Substitutions in a minibinder against an AAA+ lid domain protein

The target is a eukaryotic AAA ATPase AAA+ lid domain-containing protein.

Target sequence: MGRRRIDRKIEIPLPNEVARMEILKIHAQPIRKHGEIDYEAIVKLTEGFNGADLRNVCTEAGMFAIRDERDYCVQEDFLKGSRKLQDAKKHYDDV

Starting binder: EEEEEEAEEILEALDAMSDRVFKRMIPIMPEIRNNKNLSPDERAEARAAVDELEEENDEIIRLRFAVEADSQ

The predicted pose of the binder on its target:
Amino acid sequence: MGRRRIDRKIEIPLPNEVARMEILKIHAQPIRKHGEIDYEAIVKLTEGFNGADLRNVCTEAGMFAIRDERDYCVQEDFLKGSRKLQDAKKHYDDV
Amino acid sequence: EEEEEEAEEILEALDAMSDRVFKRMIPIMPEIRNNKNLSPDERAEARAAVDELEEENDEIIRLRFAVEADSQ
Repeated sequence: MGRRRIDRKIEIPLPNEVARMEILKIHAQPIRKHGEIDYEAIVKLTEGFNGADLRNVCTEAGMFAIRDERDYCVQEDFLKGSRKLQDAKKHYDDV
Repeated sequence: EEEEEEAEEILEALDAMSDRVFKRMIPIMPEIRNNKNLSPDERAEARAAVDELEEENDEIIRLRFAVEADSQ
């Protein structure tokens, strides 16, 4: 039963701060932004996040801007998105 | 071992759904700029589309974290 498809049981390690910053920049790239975005601050709020979580931070940031009727994100939008996912993650980790 | 593969398949599916929500969100932002020329009914439709995406995204996030918590 050779399972080449299991493919060594890959668990990709969680990205470190440098990797998380790069992942955030990649996902934030298509989002119009106003002002400087301090990705380092966002990274500090995203400890334990994988790449999908970081994309969700950007998605939530976009949603915050849209709710405020803006076609651009600002730093606070990304910080709010990070906190929202952090709170959601804590809910399942604590229960 | 099959349980780990099933969780990975579920997470992969949820990741693809998240990607789709993100990609659908991006073009809505420039529509907000054009919102000034929309009728009240057209604005309501645009708002409903955003609300639908937010609801879908929130559910995906909830499910993904729940699966991750259960898979340890």

All structures and binding outcomes here come from computation, not from measurement.

Trial 1. The Glu5Lys variant's predicted affinity for the target is about that of the baseline, the starting binder. Neither side chain at this first-helix position makes lasting contact with the target, which may be why the charge reversal matters little. The baseline stays.

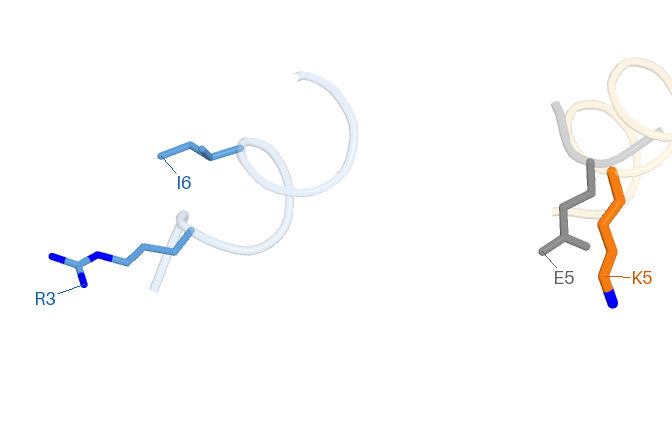
Glu5Lys with target Arg3 and Ile6; in the close-ups, old side chains are gray, new ones orange and target residues blue. Each close-up shows one of several predicted models, with close polar atoms joined by dashes; the text goes by what most predictions agree on, which may be fewer bonds.

Trial 2. Computed for Val21Tyr/Met29Tyr/Arg47Ser: weaker binding to the target. In the first helix, Tyr21 rests against target Thr59 and Met63, which valine only grazes, but Tyr29 loses methionine's contact with target Tyr72. In the second, Ser47 gives up a faint contact with target Arg67. The three effects cannot be separated here, and none of the substitutions is kept.

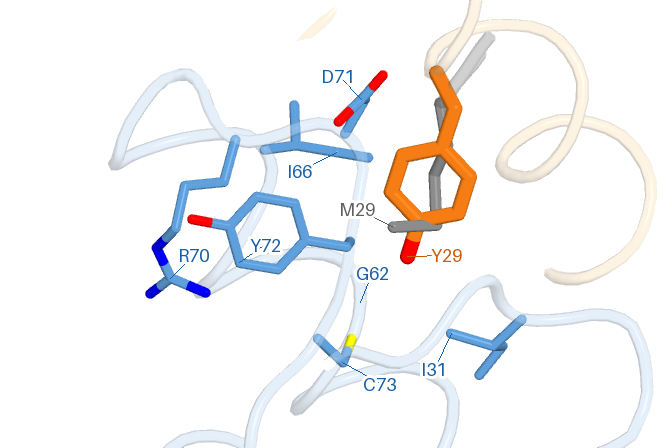
Met29Tyr with target Ile31, Ile66, Asp71 and Tyr72.

Trial 3. With Leu53Asn/Arg64Ile/Ala66Tyr, the binder is expected to bind far less strongly. The variant cannot be placed reliably on the target, so its contacts are unknown. In the baseline's second helix, Leu53 lies against target Met63, Arg64 forms a salt bridge with target Asp53, and Ala66 meets target Tyr92. Lost hydrophobic contact, lost charge pairing or crowding could each contribute. The baseline stays.

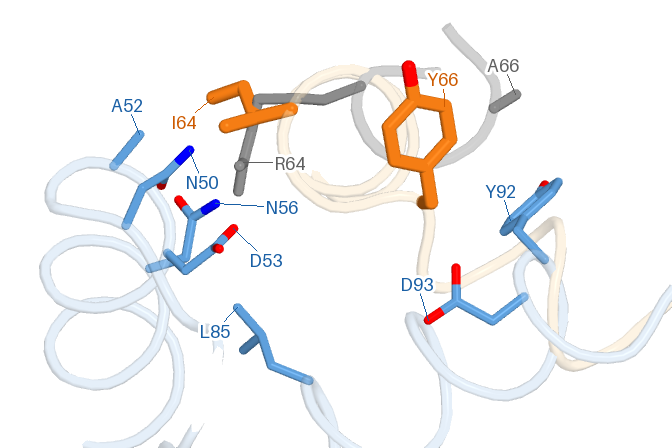
Arg64Ile/Ala66Tyr laid onto the baseline's pose, with target Asp53, Leu85 and Tyr92.

Trial 4. The Glu5Lys/Met25Phe/Arg47Lys variant probably binds about as strongly as the baseline, in the prediction. Phe25, in the first helix, keeps methionine's contacts with target Thr59, Gly62 and Ile66 and trades Met63 for Ile31. Neither lysine engages the target steadily. The patch seems to accept either hydrophobic side chain, and the set is not adopted.

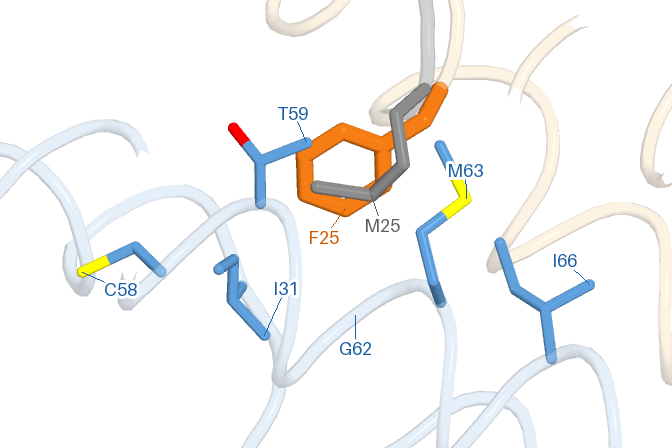
Met25Phe with target Ile31, Thr59, Gly62, Met63 and Ile66.

Trial 5. The Asp15Asn variant's modelled affinity increases. In the first helix, Asp15 has a backbone hydrogen bond and a salt bridge with target Arg55, and Asn15 keeps only the former. The contacts do not explain the gain. Possibly the charge is dispensable because binder Asp19 already pairs with that arginine. This variant becomes the baseline.

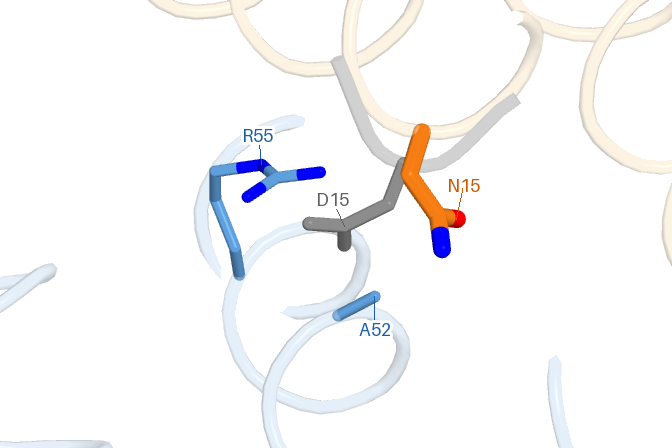
Asp15Asn with target Ala52 and Arg55.

Trial 6. Computed for Phe65Gly: weaker binding. Late in the second helix, the Phe65 ring lies against target Leu85, Ala88, Lys89 and Tyr92, whereas glycine only brushes Tyr92. Removing the ring likely uncovers this largely nonpolar surface, and glycine may also loosen the helix. Phe65 stays.

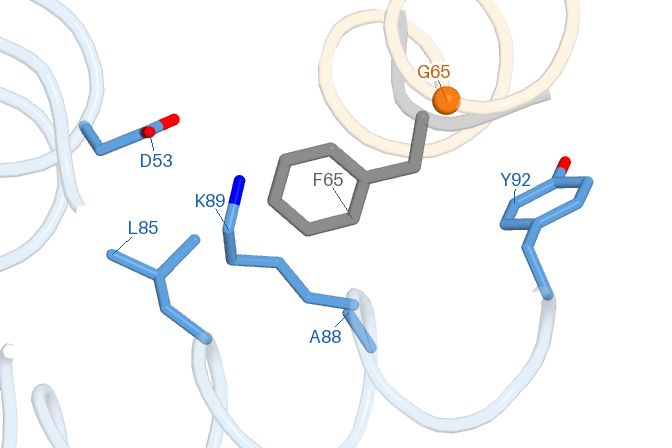
Phe65Gly with target Leu85, Ala88, Lys89 and Tyr92.

Trial 7. Given Ser18Leu, the binder is predicted to bind about as strongly. In this baseline, first-helix Ser18 only skims target Arg55 and Asn56, and leucine does the same. The added hydrophobic bulk apparently finds little to cover beside these polar residues. Serine is retained.

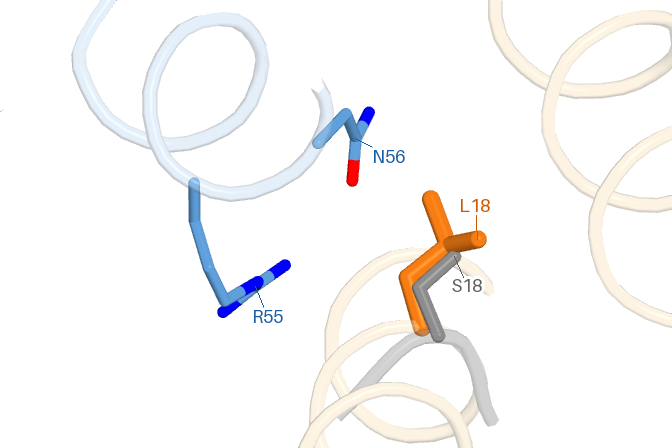
Ser18Leu with target Arg55 and Asn56.

Trial 8. The Glu4Lys/Met29Phe/Arg33Met variant is modelled as the weaker binder. Position 4 stays clear of the target. Phe29 loses target Tyr72, while Met33 still touches target Asp71 but cannot form arginine's salt bridge. Binder Ile32 also slips off target Glu69 and Arg70. These losses may outweigh relief of the repulsion between binder Arg33 and target Arg32. The baseline stays.

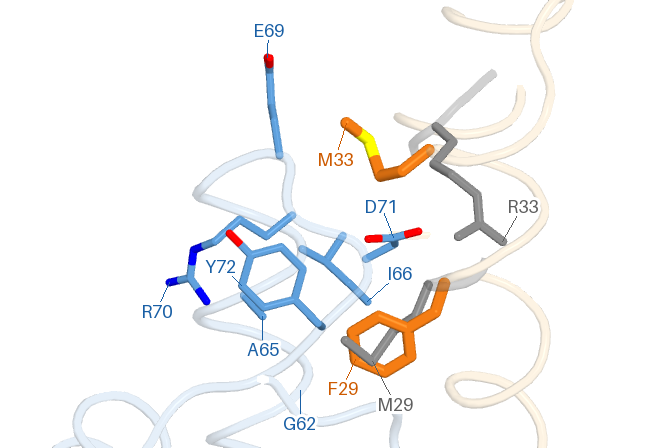
Met29Phe/Arg33Met with target Ile66, Glu69, Arg70, Asp71 and Tyr72.

Trial 9. The Phe22Tyr variant's predicted affinity is essentially maintained. This first-helix ring still lies against target His27, Arg55 and Thr59. Tyrosine adds a hydrogen bond to the backbone of target His27 but loses target Pro30 and Cys58, plausibly an even trade. Phe22 is retained.

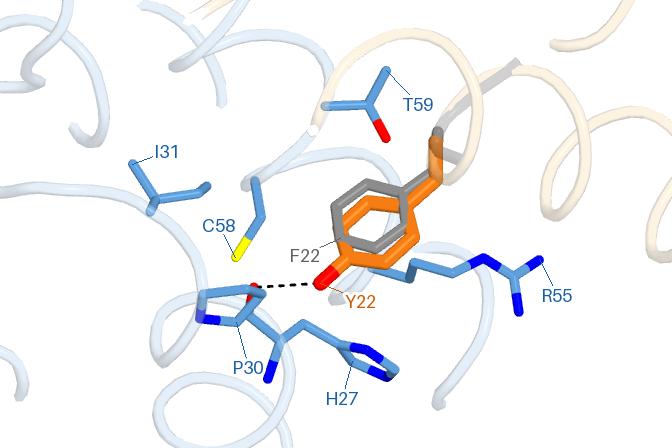
Phe22Tyr with target His27, Pro30, Arg55, Cys58 and Thr59.

Trial 10. Computed for Phe65Gln: weaker binding. Glutamine hydrogen-bonds to target Lys89 and still meets target Tyr92, but leaves target Leu85 and Ala88. Together with the glycine result, this suggests that the site needs broad nonpolar coverage, which a polar bond does not replace. Phe65 stays.

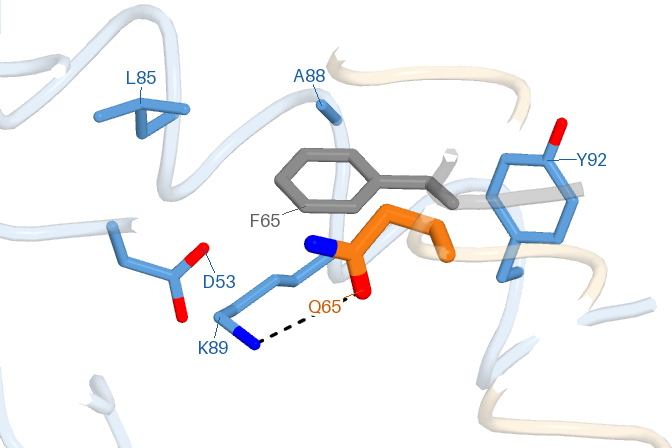
Phe65Gln with target Leu85, Ala88, Lys89 and Tyr92.

Trial 11. With Met29Tyr alone, the binder is expected to bind less strongly. Tyrosine keeps target Ile31, Gly62, Ile66 and Asp71 and adds a hydrogen bond to the Gly62 backbone. However, it loses target Tyr72, as both earlier rings at this position do, and binder Ile26 parts from target Ile31. Flexible methionine probably fits this site better than a rigid ring. Met29 stays.

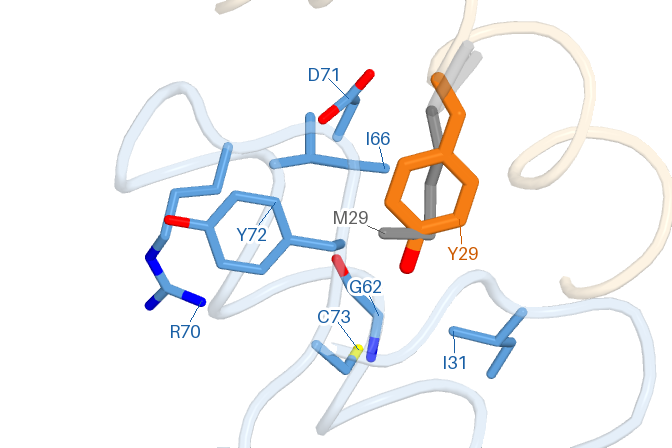
Met29Tyr with target Ile31, Gly62, Ile66, Asp71 and Tyr72.

Trial 12. The Asn57Gln variant probably binds as strongly, by the computation. In the second helix, the longer amide keeps the hydrogen bond to target Glu60, adds one to target Asn56 and reaches target Thr59. Meanwhile binder Ile61 shifts from target Asn56 to Glu60, and binder Phe65 leaves target Leu85, perhaps offsetting the additions. Asn57 is retained.

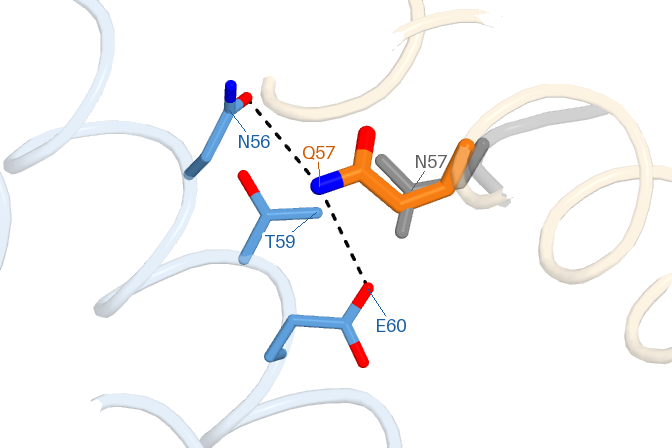
Asn57Gln with target Asn56, Thr59 and Glu60.

Trial 13. The Met29Ala variant's predicted affinity decreases. Alanine still touches target Ile66 and Asp71 but falls short of Ile31, Gly62 and Tyr72, and binder Ile32 loses target Glu69 and Arg70. Every replacement for Met29, small or aromatic, loses target Tyr72, suggesting that both reach and flexibility matter. The baseline stays.

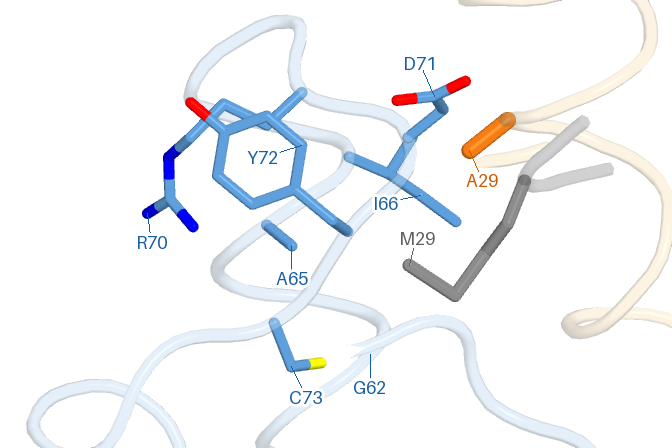
Met29Ala with target Gly62, Ile66, Asp71 and Tyr72.

Trial 14. Computed for Glu1Ser/Ile26Leu/Ala66Gly: tighter binding. The N-terminal residue remains off the target. Leu26, in the first helix, keeps target Pro30 but loses Ile31, and Gly66 has only a faint contact with target Tyr92. Elsewhere, binder Asn57 gains a hydrogen bond to target Asn56, and binder Ile61 meets target Glu60. A small resettling of the helices may help, but no single substitution can be credited. All three enter the baseline.

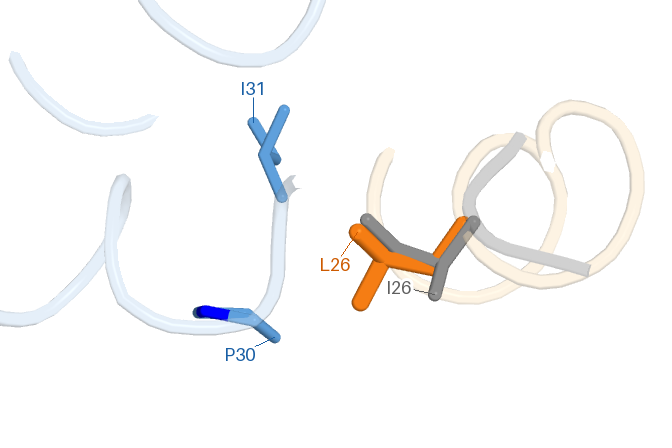
Ile26Leu with target Pro30 and Ile31.

Trial 15. Given Glu54Gln, the binder is predicted to bind more strongly. In the second helix, Glu54 lies against target Met63 and forms a salt bridge with target Arg67. Glutamine gives up the bridge but touches both residues and hydrogen-bonds to target Glu60. A neutral amide likely suits this spot because it can donate a hydrogen bond to an acid that glutamate would repel. This variant becomes the baseline.

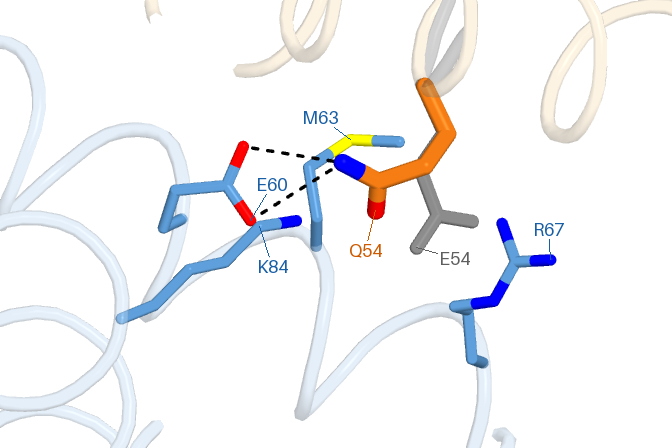
Glu54Gln with target Glu60, Met63 and Arg67.

Trial 16. The Ser1Glu/Arg43Tyr/Phe65Ile variant is modelled as a far weaker binder. Position 1 still makes no steady contact. In the second helix, Tyr43 replaces a salt bridge to target Glu69 with a hydrogen bond, and Ile65 keeps target Ala88, Lys89 and Tyr92 but loses Asp53 and Leu85. Binder Phe22 also shifts from target His27 and Arg55 toward Pro30 and Ile31. The drop fits the earlier sensitivity of position 65, though that substitution is not isolated here. The baseline stays.

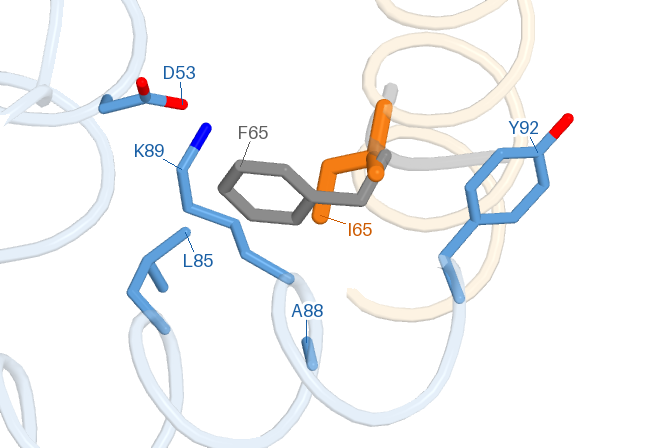
Phe65Ile with target Asp53, Leu85, Ala88, Lys89 and Tyr92.

The best design is the trial 15 variant, carrying Glu1Ser/Asp15Asn/Ile26Leu/Glu54Gln/Ala66Gly. It is predicted to bind far more strongly than the starting binder, with a confidently modelled interface.

Final binder: SEEEEEAEEILEALNAMSDRVFKRMLPIMPEIRNNKNLSPDERAEARAAVDELQEENDEIIRLRFGVEADSQ

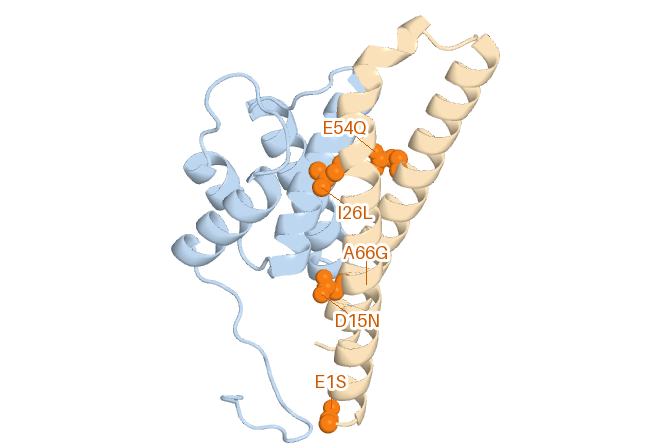
The final complex, with the target pale blue, the binder pale orange and side chains that differ from the start as orange spheres.

Against this target, the predictions favor a hydrophobic anchor on each binder helix: flexible Met29 reaching target Ile31, Ile66 and Tyr72, and aromatic Phe65 covering target Leu85, Ala88, Lys89 and Tyr92. Between them, binder position 22 accepts phenylalanine or tyrosine, and position 25 appears to accept methionine or phenylalanine against target Thr59, Gly62 and Ile66.

At the polar contacts, the predictions favor neutral amides over acids at binder position 15, beside target Arg55, and position 54, beside target Glu60. Either amide serves at position 57. The best design retains salt bridges from binder Asp19, Arg33, Arg43, Asp58 and Arg64 to target Arg55, Asp71, Glu69, Lys84 and Asp53, respectively, though none is tested alone.

The predictions disfavor rings or alanine at position 29, small or polar side chains at position 65, and the combined changes Leu53Asn/Arg64Ile/Ala66Tyr and Ser1Glu/Arg43Tyr/Phe65Ile. At positions 22, 29, 57 and 65, an added hydrogen bond brings no predicted gain when nonpolar contact is lost with it.